A binder for this site has to solve a mixed chemical problem: the target's helices set oily and aromatic side chains right beside charged ones, with more acidic groups on nearby strands. Covering the oily parts is favorable, but burying a charge without a partner is costly.

The target is a polymerase nucleotidyl transferase domain-containing protein from Spirochaetes bacterium GWF1_51_8, possibly a single domain of it: MDKKTLISLGELKKRYLPEGFSIIGVFGSFARGQETEKSDIDILYEVDEKFLNKYTGLDAYVRLDKIRLEIRRSIHRNIDLVNKNSLRKSGKKNILSETVYVE

The binder, a nanobody with binding loops CDR1 to CDR3, starts as: QVQLVESGGGLVQAGGSLRLSCAASGFTSDNYYVAWYRQAPGKEREWVAAIFIGSGETKYADSVKGRFTISRDNAKNTVYLQMNSLKPEDTAVYYCYVMQGRNYWGQGTQVTVSA

This is the structural model for those sequences.
């Protein structure tokens, strides 16, 4: 994974923190150095109560989808946003162990 | 395994109607977001409409509001996009998109609106 992409994700992380959306890091093929030019970037995120108080129901999903599009446009590559709190216990340990943290 | 299959595209004259379908399978709950996107040749994908399956709440882009209706049939695990009063600028490949923990895209269905 190139250094320019990590720097861009760090800047995006700062942009969304005030609304309670936090980019944690990158996992999957990009974290393992197995990506192709067509690979999506798997981005681990979480949201806090500030986000959940502001965005309820459909509005939360619409905001997350808009954030996905904004990140995609900024880094010029398709991404897959994965909520840390949606991970199953059996897979969570493996994902966290390979995560390249942003910041 | 999640699968999304779009259907219902085709060729239609301006002012006509089409109904697109997105059959979704492999989801473990009714708590997920479905959107329709479209992409005209040489343009970026554009968000069109969305529905939250759990509540049935919907939202539309200004360009289609009043002409398009997104709906669901939970018994069939299918989301519909009813497109009325079609215009040549609605010509695009229409994609079904789902967010539930992860992101899923359908293969797309072509809609062509002739003058």
């Amino acid at each position: 994974m190139d250094k320019k992409t990590l720097i861009s994700l760090g800047e995006l992380k700062k942009r969304y923190l005030p609304e309670g959306f936090s980019i944690i890091g990158v996992f999957g093929s990009f974290a393992r150095g197995q990506e192709t030019e067509k690979s999506d970037i798997d981005i681990l995120y979480e949201v806090d109560e500030k986000f959940l108080n502001k965005y309820t129901g459909l509005d939360a999903y619409v905001r997350l989808d808009k954030i996905r599009l904004e990140i995609r446009r900024s880094i010029h590559r398709n991404i897959d946003l994965v909520n840390k709190n949606s991970l199953r216990k059996s897979g969570k340990k493996n994902i966290l162990s390979e995560t390249v943290y942003v910041e | 395994q999640v699968q999304l299959v779009e259907s219902g595209g085709g060729l239609v004259q301006a002012g006509g109607s089409l109904r697109l379908s997105c059959a979704a399978s492999g989801f473990t709950s009714d708590n997920y977001y479905v959107a329709w996107y479209r992409q005209a040749p040489g343009k970026e994908r554009e968000w069109v409409a969305a529905i939250f399956i759990g509540s049935g709440e919907t939202k539309y882009a200004d360009s289609v509001k009043g002409r398009f209706t997104i709906s669901r049939d939970n018994a069939k695990n299918t989301v519909y996009l009813q497109m009325n009063s079609l215009k040549p600028e609605d010509t695009a490949v229409y994609y079904c998109y789902v967010m539930q923990g992860r992101n899923y895209w359908g293969q797309g269905t072509q809609v062509t609106v002739s003058a």

Every structure here is computed, and every binding outcome is inferred from those structures rather than measured. Numbering is sequential along each chain, not by an antibody scheme. Swaps always refer to the binder.

## Design 1

Q: What does N31F/T58M, in CDR1 and CDR2, do to the starting design?

A: The predicted effect is strongly negative. Binder N31 only grazes target Y61, and binder T58 only grazes target L58. With both enlarged, no reliable binding position emerges. Such slight contacts do not explain the loss.

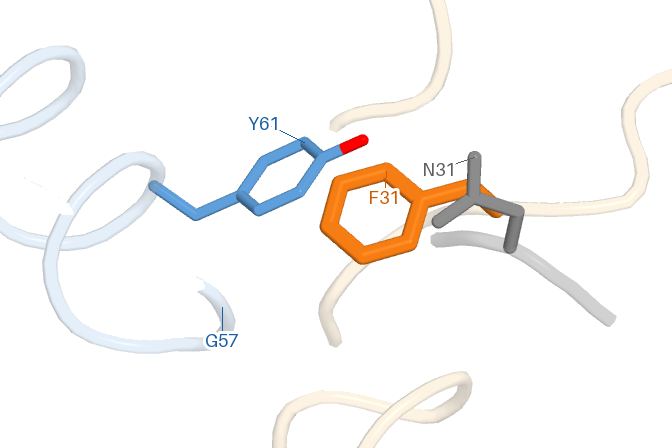
N31F near target G57 and Y61, overlaid on the earlier pose, with the old side chain gray, the new one orange and target residues blue. Here and below, any dashes link polar atoms that lie close in one sampled model; the discussion ignores those that don't recur across predictions.

## Design 2

Q: How does Y97W/M99W, in CDR3, fare?

A: The modelled interaction gets much weaker. Binder Y97 rests against target R68 and hydrogen-bonds to it, while binder M99 nestles against target Y61, L64 and D65. The variant's placement is uncertain, perhaps because the tryptophans crowd this helix.

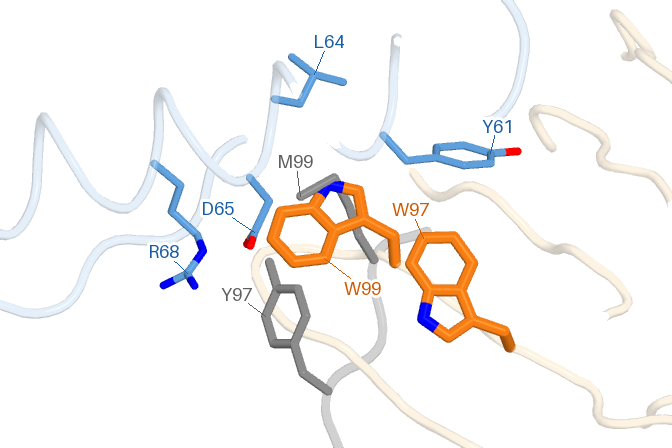
Y97W/M99W with target Y61, L64, D65 and R68.

## Design 3

Q: What happens with Y33K/Y97H, which replaces tyrosines in CDR1 and CDR3?

A: The predicted effect is negative. Binder Y33 covers target L58, Y61, V62 and D65 and hydrogen-bonds to D65. Lysine lacks that broad ring, and histidine may fall short of target R68. Either could explain why the docking becomes doubtful.

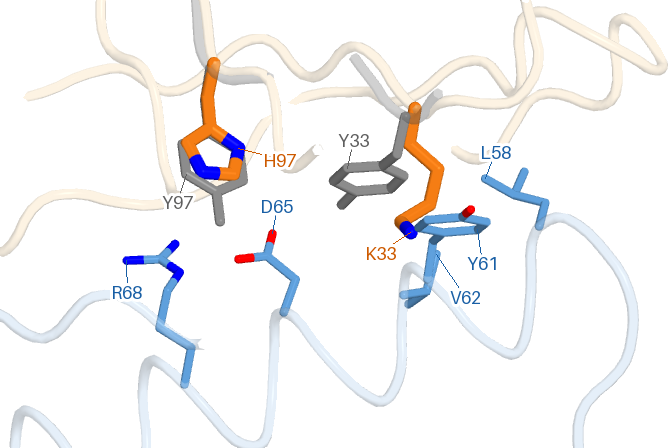
Y33K/Y97H overlaid on the earlier pose, with target L58, Y61, V62, D65 and R68.

## Design 4

Q: And Y33F/T58V, where each side chain gives up a hydroxyl?

A: Modelled binding weakens sharply, with no dependable pose. Phenylalanine keeps the ring but cannot hydrogen-bond to target D65. That is a plausible cause, though the swap at binder position 58 may contribute.

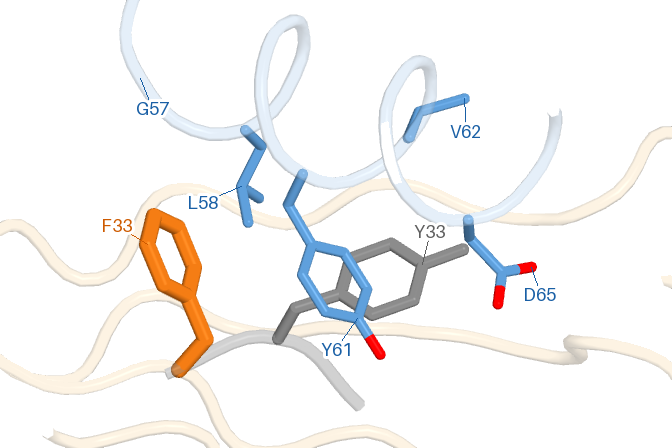
Y33F with target G57, L58, Y61, V62 and D65.

## Design 5

Q: Binder E57, in CDR2, lies against target L58 and near the like charge of target D59. What does E57V do?

A: It has a large negative predicted effect. Valine removes the repulsion, yet the complex cannot be placed with confidence. The contacts do not explain this, although valine's branched shape may suit the loop poorly.

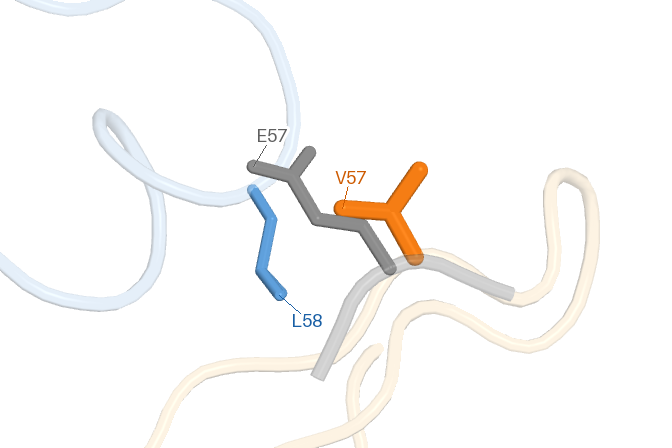
E57V beside target L58.

## Design 6

Q: What about the pair E57V/T58L?

A: The modelled interaction is far weaker than in the best design so far, still the starting one. Extra oily surface near target L58 yields no trustworthy pose, so the leucine does not rescue E57V.

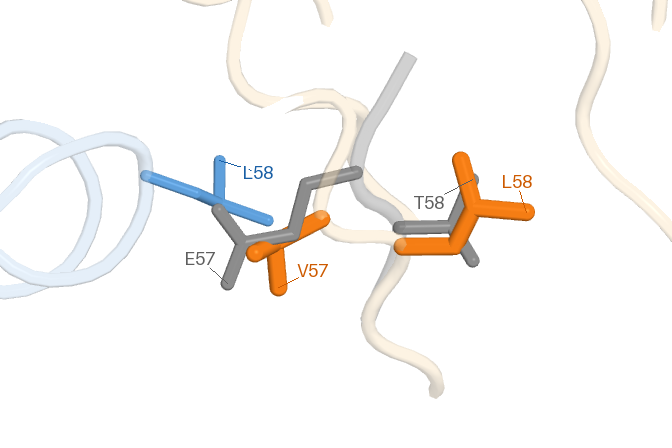
E57V/T58L overlaid on the earlier pose, beside target L58.

## Design 7

Q: What follows from Y33M/R102Q, in CDR1 and CDR3?

A: A strongly negative predicted effect. Binder R102 forms salt bridges with target D42 and D80 and leans on V82. Neutral glutamine cannot form those bridges, and methionine lacks the hydroxyl for target D65. The pose becomes uncertain, and either swap could be responsible.

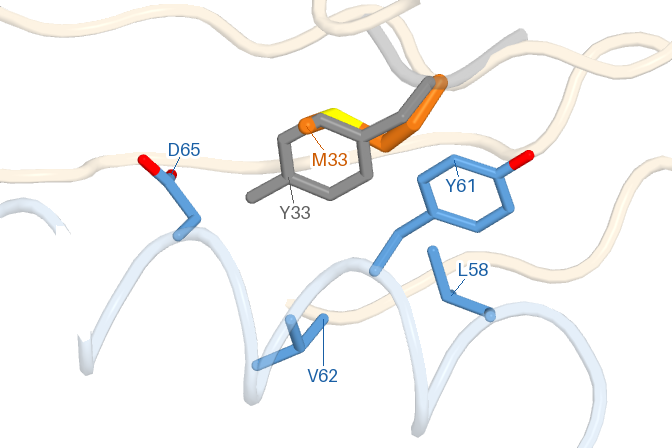
Y33M overlaid on the earlier pose, with target L58, Y61, V62 and D65.

## Design 8

Q: How does R102K, which keeps the positive charge, compare?

A: The modelled interaction gets weaker. Lysine holds no lasting contact with the target, and a new contact between binder K59 and target V62 does not compensate. These acidic strands seem to favor arginine's reach and flat, hydrogen-bonding tip over charge alone.

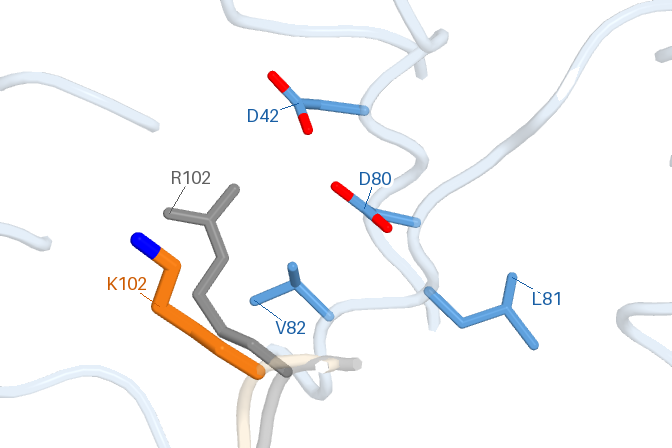
R102K with target D42, D80, L81 and V82.

## Design 9

Q: What does G101V, in CDR3, bring?

A: The predicted effect is positive. Binder G101 only brushes target L81, V82, N83 and S86, whereas valine settles against S86, probably filling spare room. Binder T28 also gains a hydrogen bond to target R88. This becomes the best design so far, and G101V carries forward.

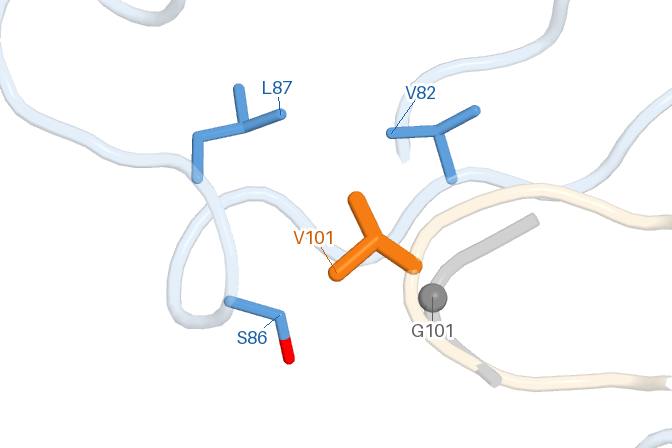
G101V with target V82, S86 and L87.

## Design 10

Q: On that new base, what is the effect of K59H/M99Y, in CDR2 and CDR3?

A: Predicted binding gets much weaker, and the pose is unreliable. Binder K59 touches target L58 and forms a salt bridge with target D59, which a mostly neutral histidine would struggle to keep. Tyrosine may also be too rigid for the space that binder M99 fills.

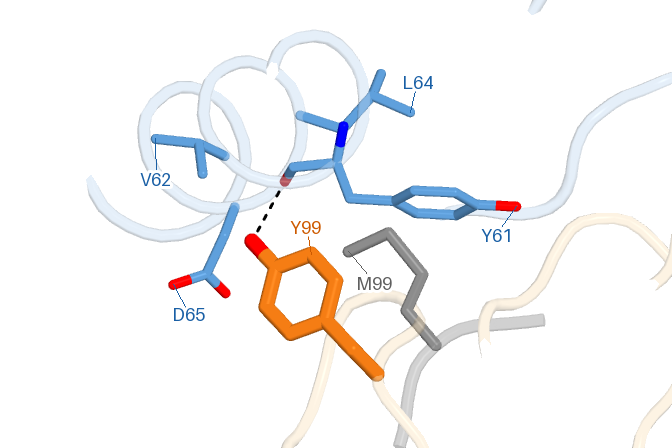
M99Y with target Y61, V62, L64 and D65.

## Design 11

Q: How does Y33N/K59H turn out?

A: Its predicted effect is heavily negative, with no convincing placement. Asparagine can hydrogen-bond but covers little of target L58, Y61 and V62, and histidine again puts the bridge to target D59 at risk. Their shares cannot be separated.

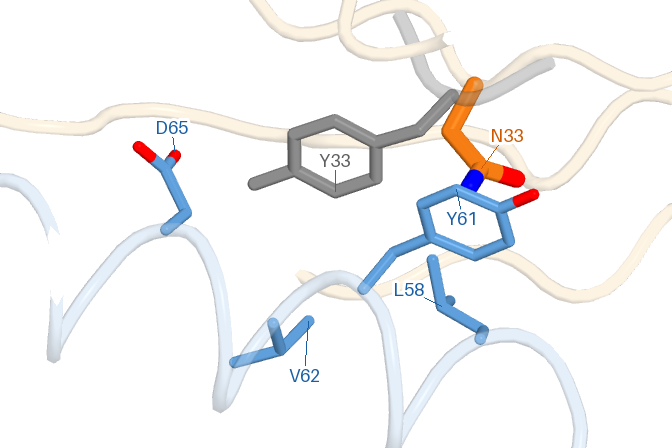
Y33N overlaid on the earlier pose, with target L58, Y61, V62 and D65.

## Design 12

Q: What comes of F52L/E57S, both in CDR2?

A: The modelled interaction gets stronger. Like the phenylalanine before it, binder L52 touches target L58 and Y61, and it adds target G57. Binder S57 keeps the contact with target L58 without a like charge near D59. Binder K59 and Y97 gain contacts with target V62 and D65 respectively, while binder V101 leaves target S86.

Closer fit or relieved repulsion may help, though E57V suggests that removing the charge is not enough. Both swaps join the best design so far.

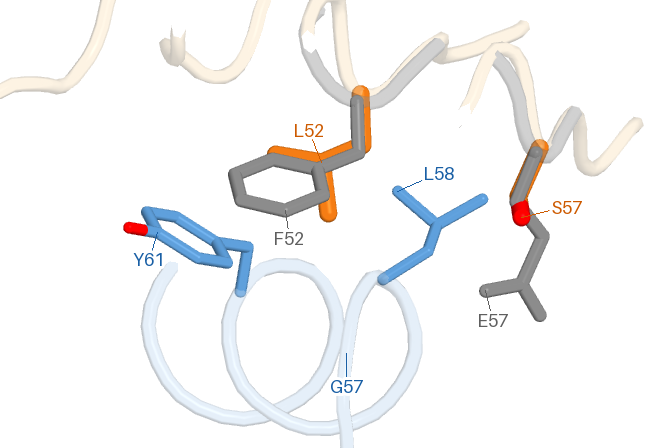
F52L/E57S with target G57, L58 and Y61.

## Design 13

Q: What does Y33W/R102W do?

A: The predicted effect is large and negative, and the docking is in doubt. Tryptophan cannot replace binder R102's salt bridge, at this stage to target D42, and it may fit poorly where binder Y33 meets target D65.

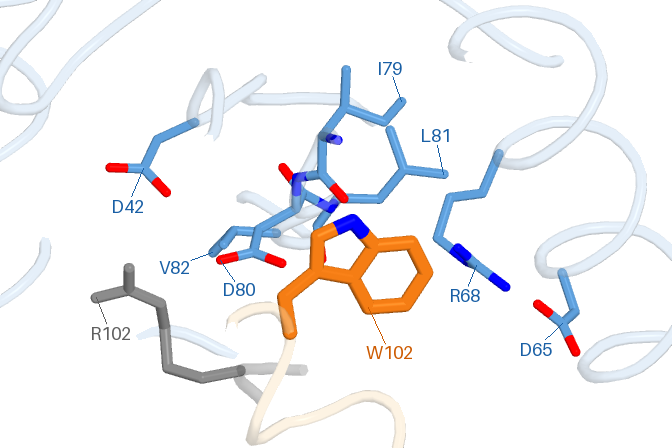
R102W overlaid on the earlier pose, with target D42, D65, R68, I79, D80, L81 and V82.

## Design 14

Q: What happens with Y97N alone?

A: The modelled interaction weakens greatly. Binder Y97 lies against target D65 and R68 and hydrogen-bonds to R68, while asparagine, probably too short, keeps no stable contact. Binder N103 also loses its contact with target D80 and its hydrogen bond to the L81 backbone, although binder V101 returns to target S86.

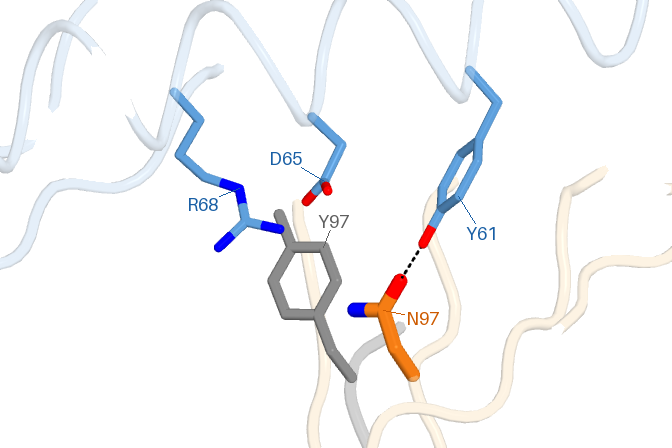
Y97N with target Y61, D65 and R68.

## Design 15

Q: What is the result of N31I/Q100G, in CDR1 and CDR3?

A: A positive predicted effect. Neither position holds a lasting target contact before or after, but their neighbors gain. Binder D30 forms a salt bridge with target R88, binder Y32 meets target Y61, and binder N103 hydrogen-bonds to target D80. The loops may be settling differently, though neither swap can be credited alone. Both enter the best design so far.

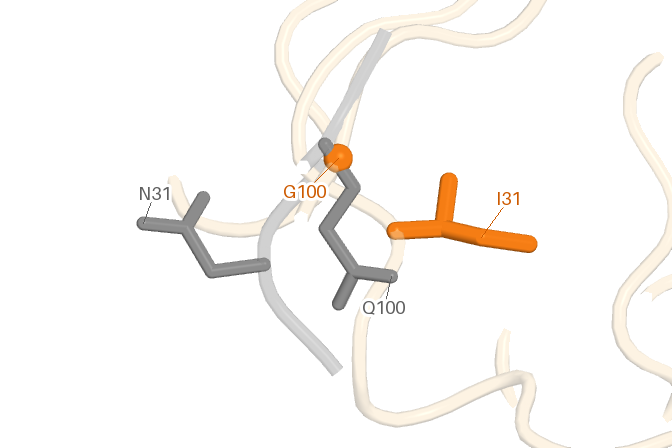
N31I/Q100G with the old binder overlaid on the new pose and no target residue close enough to draw.

## Design 16

Q: How does Y97G fare?

A: Predicted binding is far weaker, with no credible pose. Glycine removes the ring that lies against target D65 and R68 and the hydroxyl that bonds to R68, probably leaving a gap.

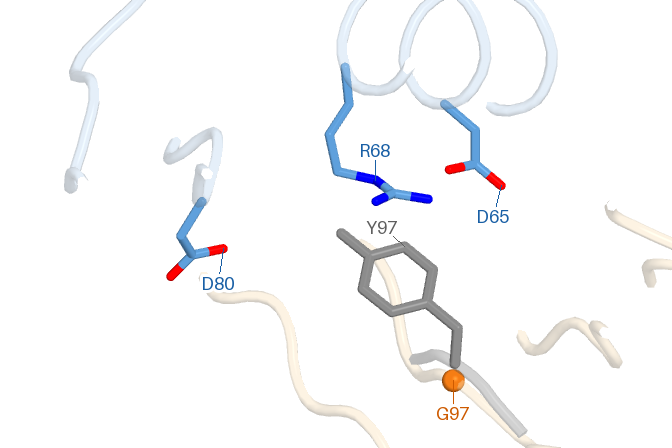
Y97G overlaid on the earlier pose, with target D65, R68 and D80.

## What this target wants

The overall best is design 15, carrying N31I/F52L/E57S/Q100G/G101V. Its modelled interaction is much stronger than the starting design's, and its interface is predicted with confidence.

Its sequence is: QVQLVESGGGLVQAGGSLRLSCAASGFTSDIYYVAWYRQAPGKEREWVAAILIGSGSTKYADSVKGRFTISRDNAKNTVYLQMNSLKPEDTAVYYCYVMGVRNYWGQGTQVTVSA

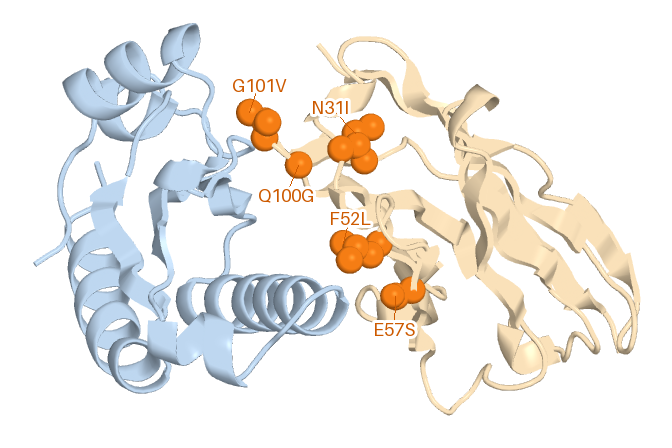
The final complex, with the target pale blue, the binder pale orange and side chains that differ from the start as orange spheres.

On the target helix from L58 to L69, the predictions favor side chains that combine packing with hydrogen bonding: binder Y33 to target D65, Y97 to R68, and framework Y37 to both. Flexible, oily binder M99 fits beside target Y61 and L64. Lone swaps support Y97 directly, whereas Y33 and M99 change only in pairs and Y37 is untested.

Around this core, they favor matched charges: binder K59 with target D59, E44 with R73, D30 with R88, and R102 with D80. That arginine also lies against target F27 and V82, and lysine is a poorer substitute. Binder N103 adds hydrogen bonds to target D80 and the L81 backbone.

At the edges, modest side chains are favored: binder V101, finally against target L87, and L52 with S57 around target L58. The pairing of I31 and G100 seems to help indirectly.

The predictions argue against shrinking binder Y97, replacing R102 or putting valine at binder position 57. Less directly, they also disfavor replacing Y33 or K59, or placing bulky rings at binder position 99.